# Substitutions in a nanobody against a Pseudomonas Hpt domain-containing protein

The starting design is a nanobody that sits against a mostly helical face of an Hpt domain-containing protein from Pseudomonas. All structures and outcomes here come from computation, not experiment.

Target: MLVSLMNEAREDGALLEQALASADAPLVMERLHRLVGSLAFVGGADLERHGEQLIAQVQVYGLVASTPQLHAFQRNLQVYITYLSRL

Starting design: EVQLVESGGGTVQPGGSLRLSCEVSGTTFNIFGTGWDRQAPGKQRELVATISTSGITLYADSVKGRFAISRDKDKNTVYLEMNNLKPEDTAVYYCDVEGEDPGGLVGVTSWGQGTQVTVSS

Modelled complex:
Amino acid sequence: MLVSLMNEAREDGALLEQALASADAPLVMERLHRLVGSLAFVGGADLERHGEQLIAQVQVYGLVASTPQLHAFQRNLQVYITYLSRL
Amino acid sequence: EVQLVESGGGTVQPGGSLRLSCEVSGTTFNIFGTGWDRQAPGKQRELVATISTSGITLYADSVKGRFAISRDKDKNTVYLEMNNLKPEDTAVYYCDVEGEDPGGLVGVTSWGQGTQVTVSS
Repeated sequence: MLVSLMNEAREDGALLEQALASADAPLVMERLHRLVGSLAFVGGADLERHGEQLIAQVQVYGLVASTPQLHAFQRNLQVYITYLSRL
Repeated sequence: EVQLVESGGGTVQPGGSLRLSCEVSGTTFNIFGTGWDRQAPGKQRELVATISTSGITLYADSVKGRFAISRDKDKNTVYLEMNNLKPEDTAVYYCDVEGEDPGGLVGVTSWGQGTQVTVSS
């Protein structure tokens, strides 16, 4: 179960990266919402909160202004996935 | 090439405190986070704590509330403050690095030589 959720999170992270590369704001928001939902199931409360704040930031400031923070979120997601794999 | 140098280990009584340091130097790859593992005699290496480059901290349940990981960007150093130490915390503590190498592989890629922490009365 945890391994399956981790694989889904890894895949969603890759899809978010692709959406960022295409500058598709609706798709970025869709992937980000999905990731936040997945994090709730695997107990990533701090990263979940970070993702929720990032969703709000993109809505207020737009995708371009938020891109550095979205990349930071993806790095944090990878750190979290690695953390889970080492428990 | 990344080099990790741990220091700060030692012997303390139960309830005592120690601060471990890990100086990170060198590298041409993208670092995502730095953390600590430990290995007690006869046991498998286990995660203790990790901190991302943006400051997100994550802890093993066994140390949560007692240990604090932090980072000093100016010194390229990661610290582990260990409080209320217990005999079961006795182990060699290793600093580790997570990142992406030039080939795009992501994961924990380097460990230091370790520093001994001993908690005994």

Numbering runs sequentially along each chain. The binder's CDR1 loop rests on target Arg75 and Gln78, while CDR2 covers Asn76, Val79, Tyr80 and Tyr83. CDR3 reaches from target Gln78 to Arg86, which forms salt bridges with binder Asp96 and framework Asp37.

Each design modifies the incumbent, the best design so far. Substituted residues belong to the binder, and the residues they touch belong to the target.

## 1. Phenylalanine 32 to leucine

Phe32 in CDR1 lies against Arg75 and Gln78. Leucine ranks worse, and the binder cannot be placed reliably. This interface may depend on the ring's broad surface.

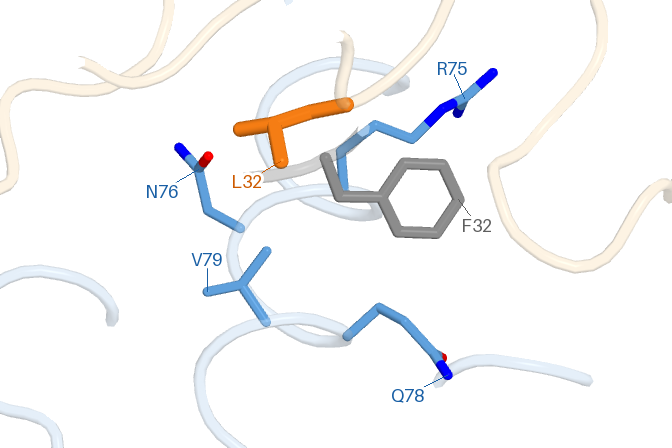
Phenylalanine 32 (gray) to leucine (orange), with target Arg75 and Gln78 (blue). In every panel, a dashed line is a polar contact in that particular model; the discussion ignores those that don't recur across predictions.

## 2. Serine 54 to histidine

Ser54 in CDR2 hydrogen-bonds to Asn76. Histidine is predicted to impair binding, and its contacts are uncertain. It may sacrifice the bond without sufficient compensation.

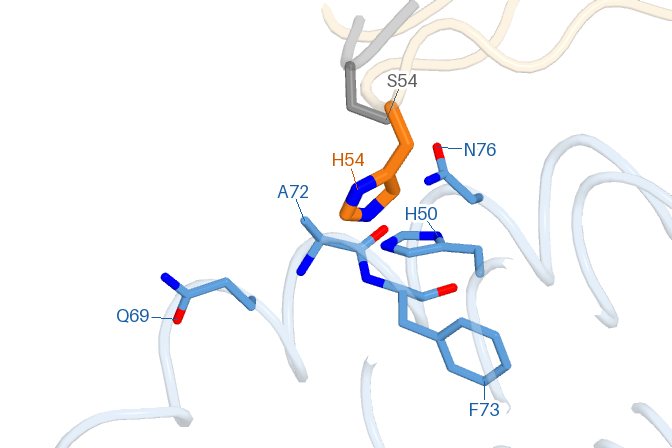
Serine 54 to histidine, overlaid on the incumbent near target Ala72 and Asn76.

## 3. Threonine 57 to tyrosine, glutamate 98 to arginine, valine 108 to aspartate

Thr57 in CDR2 has no lasting contact. In CDR3, Glu98 touches Val79 and hydrogen-bonds to Thr82, while Val108 meets Arg86. The combination underperforms in silico, yielding no dependable structure. Altered CDR3 charges could be responsible, but no substitution is isolated.

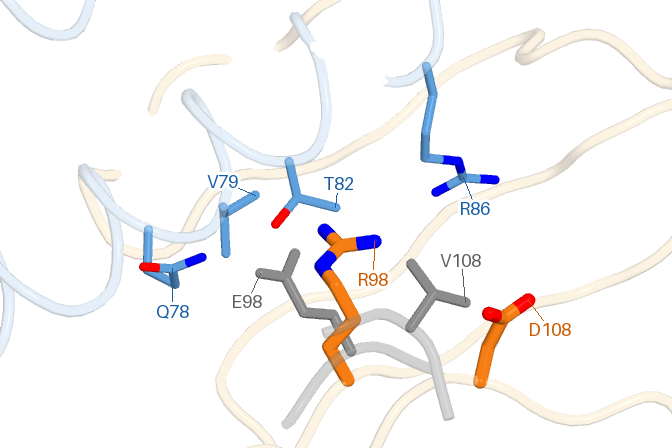
Glutamate 98 to arginine and valine 108 to aspartate, overlaid near target Thr82 and Arg86.

## 4. Leucine 58 to aspartate

Leu58 in CDR2 nestles against Tyr80 and Tyr83. Aspartate is computed to be unfavorable, with no clear binding mode. A short, charged side chain probably suits this aromatic patch poorly.

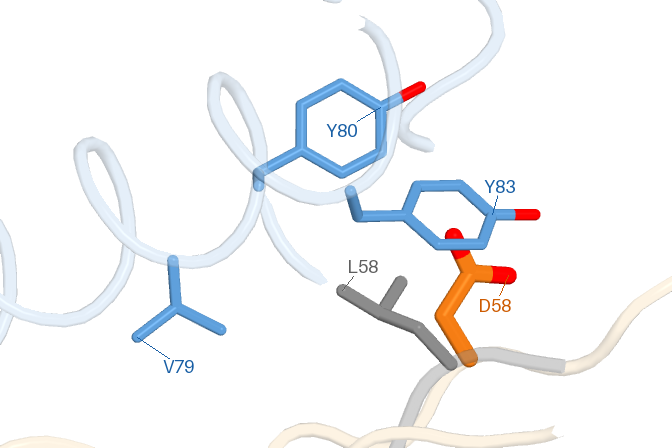
Leucine 58 to aspartate, overlaid near target Tyr80 and Tyr83.

## 5. Glycine 33 to alanine

Gly33 in CDR1 only grazes Val79. Alanine ranks worse and leaves the binder's placement uncertain. So faint a contact does not explain the result.

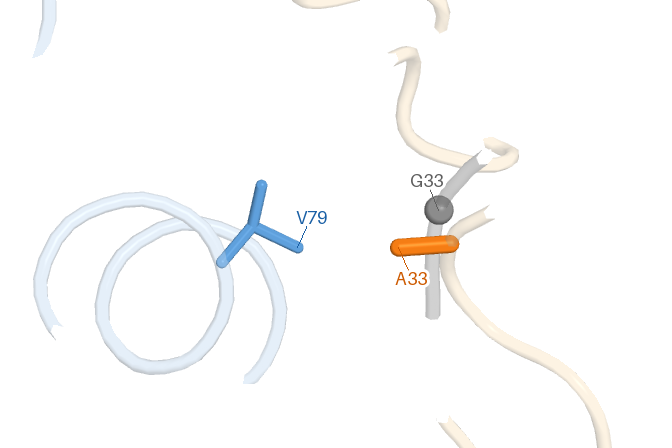
Glycine 33 to alanine, beside target Val79.

## 6. Glycine 33 to alanine, leucine 58 to glycine, tyrosine 59 to phenylalanine

Gly33 brushes Val79, Leu58 meets Tyr80 and Tyr83, and Tyr59 makes a backbone hydrogen bond to Tyr83. Together the substitutions are predicted to diminish binding, and no reliable complex emerges. Losing leucine's hydrophobic side chain is one plausible contributor.

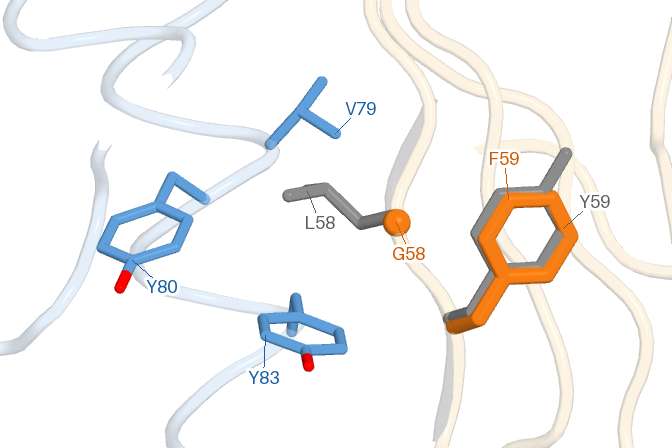
Leucine 58 to glycine and tyrosine 59 to phenylalanine, overlaid near target Tyr80 and Tyr83.

## 7. Threonine 50 to serine, serine 54 to lysine, glutamate 98 to aspartate

Thr50 in CDR2 skims Val79 and Tyr83, while Ser54 and Glu98 hydrogen-bond to Asn76 and Thr82, respectively. This design ranks worse, its contacts unresolved. Both bonds may suffer, since lysine is much longer than serine and aspartate shorter than glutamate.

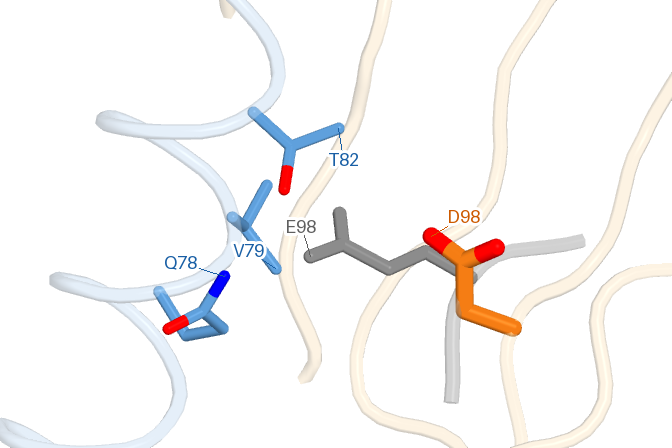
Glutamate 98 to aspartate, overlaid near target Val79 and Thr82.

## 8. Glycine 33 to serine

Gly33 sits just within reach of Val79. Serine underperforms in silico, without a trustworthy placement. As with alanine, the contacts offer no clear explanation.

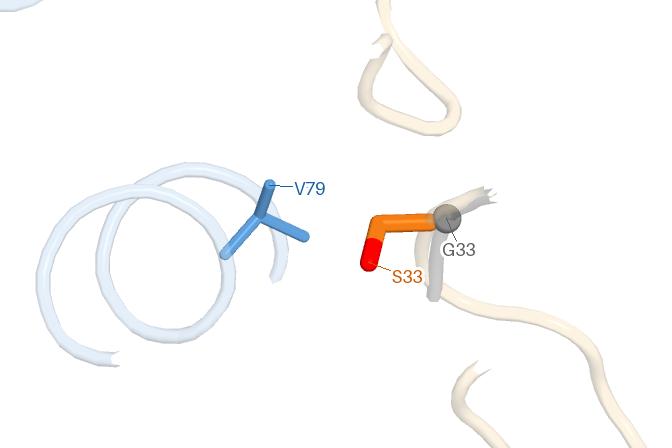
Glycine 33 to serine, overlaid near target Val79.

## 9. Aspartate 96 to glycine

Asp96 in CDR3 forms a salt bridge with Arg86. Glycine is predicted to impair binding and leaves the complex ill-defined, probably because that charge pair disappears. The starting design remains the incumbent.

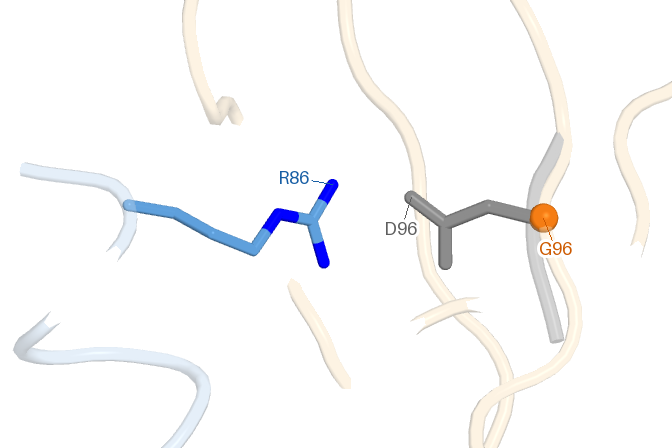
Aspartate 96 to glycine, overlaid near target Arg86.

## 10. Serine 54 to histidine, glycine 55 to aspartate, leucine 58 to phenylalanine

Within CDR2, Ser54 bonds to Asn76, Gly55 has no persistent partner, and Leu58 touches Tyr80 and Tyr83. The design ranks far better and becomes the incumbent, carrying all three substitutions forward.

His54 now rests on Ala72 and Arg75, Asp55 grazes Asp46, and Phe58 reaches target Leu47 and Val79 as well as both tyrosines. Binder Ile56 gains contacts with Asp46 and His50, and binder Thr57 gains a backbone hydrogen bond to Asp46. The phenyl ring may fill the hydrophobic patch better while the whole loop settles against the target. No single substitution can be credited, though histidine's poorer showing alone suggests that its neighbors matter.

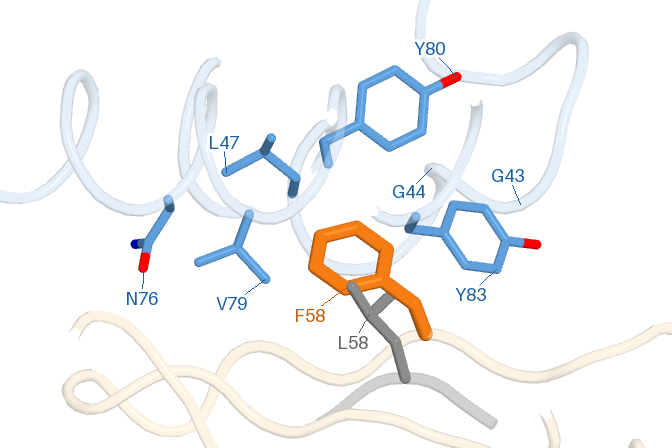
Leucine 58 to phenylalanine, among target Leu47, Val79, Tyr80 and Tyr83.

## 11. Glycine 33 to alanine

In the new incumbent, Gly33 makes no consistent contact. Alanine ranks far worse, with no convincing binding mode. The contacts again leave the cause unexplained.

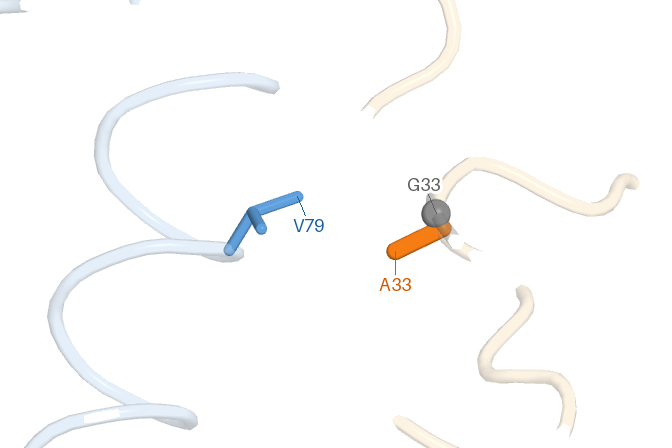
Glycine 33 to alanine, near target Val79.

## 12. Isoleucine 56 to glutamine

Ile56 in CDR2 lies among target Asp46, Leu47, His50 and Asn76. Glutamine is computed to be strongly unfavorable, and its position is uncertain. Despite the polar neighbors, this niche seems to prefer a branched, nonpolar side chain.

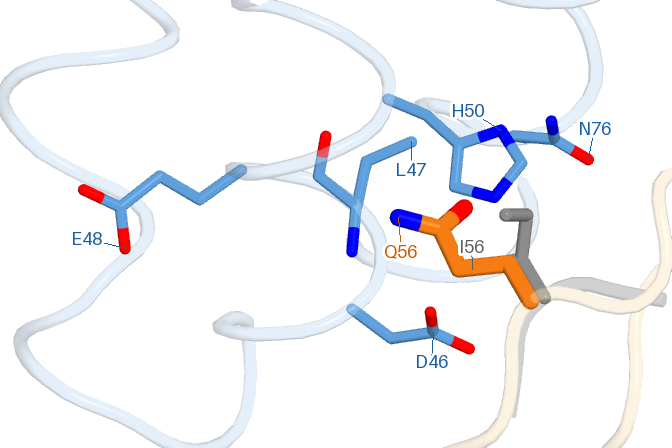
Isoleucine 56 to glutamine, overlaid near target Asp46, Leu47, His50 and Asn76.

## 13. Threonine 50 to isoleucine, serine 52 to alanine, tyrosine 59 to leucine

In CDR2, Thr50 brushes Val79 and Tyr83, Ser52 touches Val79 and hydrogen-bonds to Asn76, and Tyr59 has its backbone bond to Tyr83. The set is predicted to diminish binding greatly.

Ile50 presses against Val79 and Tyr83, Leu59 keeps the backbone bond, and Ala52 retains only Val79. Binder Thr53 gains hydrogen bonds to Asn76, and binder Phe32 reaches Val79. However, binder His54, Thr57 and Phe58 lose their respective links to target Ala72, Asp46 and Leu47. The loop apparently shifts, giving up more than it gains.

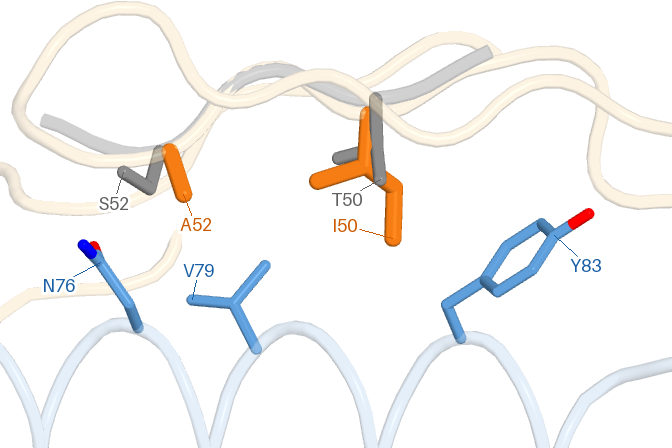
Serine 52 to alanine and threonine 50 to isoleucine, with target Asn76, Val79 and Tyr83.

## 14. Serine 52 to isoleucine, glutamate 98 to threonine, valine 106 to asparagine

Ser52 and Glu98 both touch Val79 and bond to Asn76 and Thr82, respectively, while Val106 in CDR3 meets Gln78. The design underperforms severely in silico and cannot be positioned reliably. Lost hydrogen bonds or crowding at position 52 may contribute.

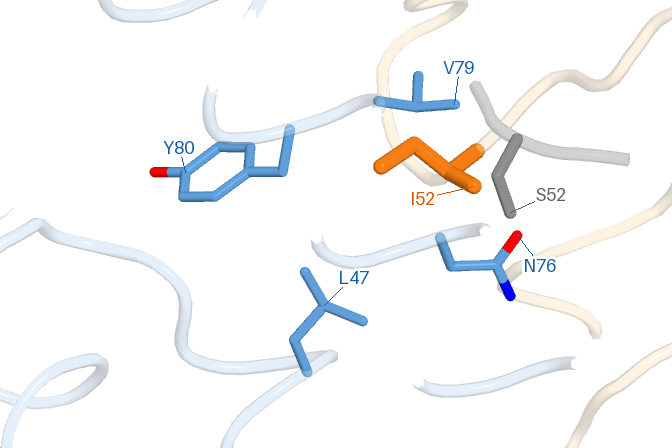
Serine 52 to isoleucine, near target Asn76 and Val79.

## 15. Phenylalanine 32 to tyrosine, histidine 54 to serine, isoleucine 56 to arginine

Phe32 contacts Arg75 and Gln78, His54 contacts Ala72 and Arg75, and Ile56 occupies the niche beside His50. This combination ranks far worse, its geometry unsettled. Arginine may fit the niche poorly, although the effects cannot be separated.

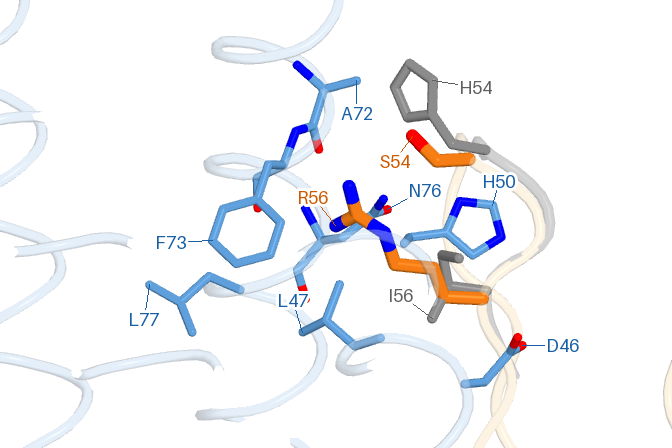
Isoleucine 56 to arginine and histidine 54 to serine, overlaid near target His50, Ala72 and Asn76.

## 16. Histidine 54 to serine, phenylalanine 58 to leucine, valine 108 to arginine

His54 meets Ala72 and Arg75, Phe58 covers the hydrophobic patch, and Val108 touches Arg86. These substitutions are predicted to impair binding sharply, and no dependable structure results. The two reversions probably reduce packing, while the new arginine could repel target Arg86.

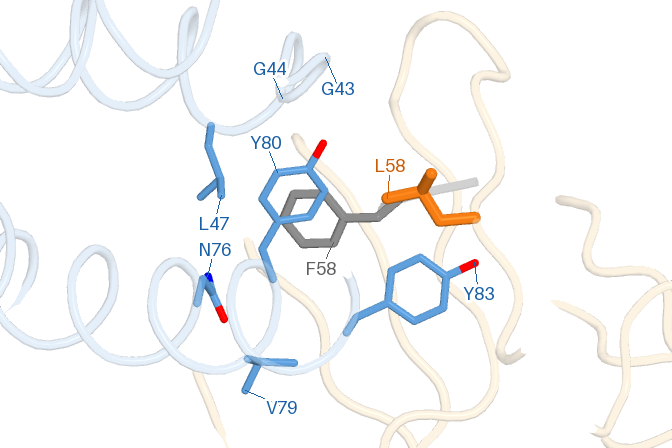
Phenylalanine 58 to leucine, among target Leu47, Val79, Tyr80 and Tyr83.

## 17. Phenylalanine 58 to arginine

Phe58 spans target Leu47, Val79, Tyr80 and Tyr83. Arginine is computed to be highly unfavorable, leaving the contacts uncertain. Taken with the earlier aspartate, this suggests that the patch resists charge of either sign.

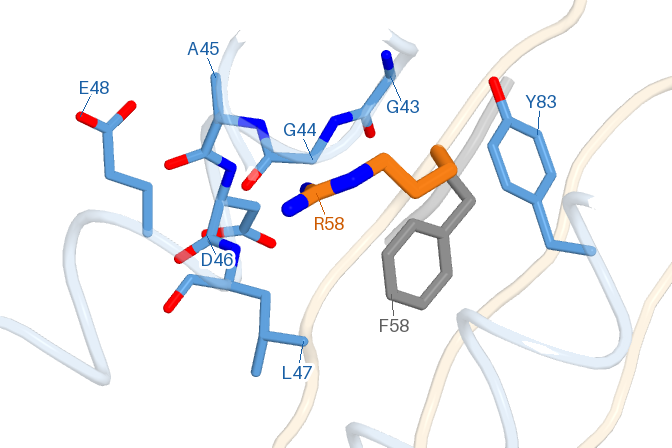
Phenylalanine 58 to arginine, overlaid near target Leu47 and Tyr83.

## 18. Phenylalanine 32 to leucine

Phe32 still lies against Arg75 and Gln78. This time leucine outperforms the incumbent in silico and is carried forward. Leu32 touches only Arg75, so added contact does not explain the gain. Perhaps the remodeled CDR2 anchors the binder well enough to make the ring dispensable.

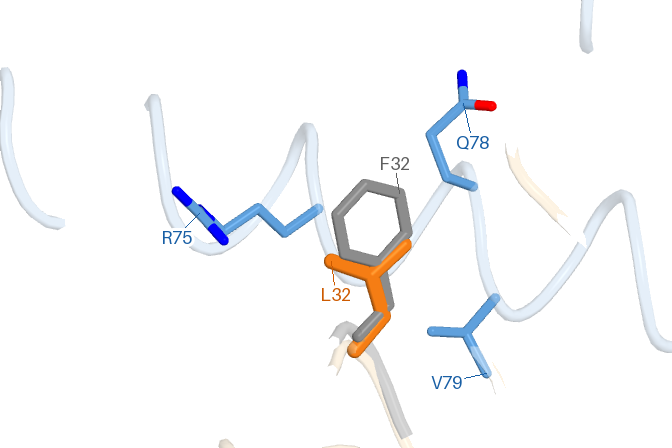
Phenylalanine 32 to leucine, with target Arg75, Gln78 and Val79.

## 19. Glycine 33 to alanine

Gly33, now next to binder Leu32, has no stable target partner. Alanine is predicted to boost binding and is kept. Its methyl group settles on Val79, while binder Ser52 loses that contact. Design 11 differs only in having Phe32, so the smaller leucine plausibly lets the loop accommodate the methyl.

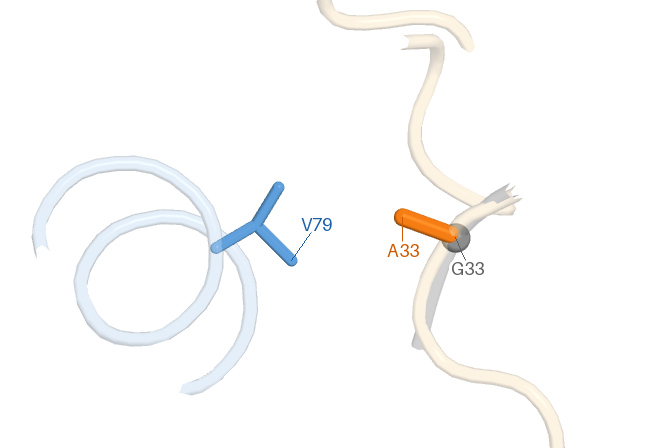
Glycine 33 to alanine, with target Val79.

## What this target wants from a binder

Design 19 is the best overall, ranking far better than the start, with a confidently predicted interface. It carries Leu32, Ala33, His54, Asp55 and Phe58.

Final design: EVQLVESGGGTVQPGGSLRLSCEVSGTTFNILATGWDRQAPGKQRELVATISTHDITFYADSVKGRFAISRDKDKNTVYLEMNNLKPEDTAVYYCDVEGEDPGGLVGVTSWGQGTQVTVSS

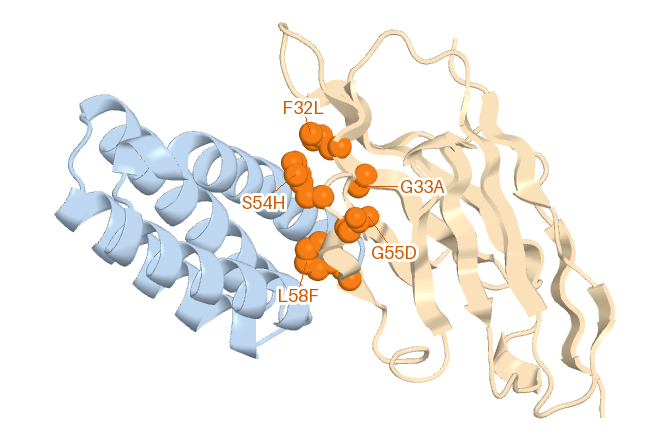
The final complex, with the target pale blue, the binder pale orange and the substituted side chains as orange spheres.

The predictions favor a nonpolar center in CDR2: aromatic Phe58 against target Leu47, Val79, Tyr80 and Tyr83, and branched Ile56 beside target His50. Around it, binder Ser52, Thr57, Tyr59 and Glu98 hydrogen-bond to target Asn76, Asp46, Tyr83 and Thr82, respectively. The binder's acidic Asp37 and Asp96 pair with target Arg86, flanked by nonpolar binder Leu47 and Val108.

Other preferences are conditional. Binder His54, resting on target Ala72, is favored in company with Asp55 and Phe58. Leu32 is favored only after those substitutions, and Ala33 only after Leu32. The predictions disfavor charge at binder position 58, a polar replacement for Ile56, and removal of the Asp96 carboxylate.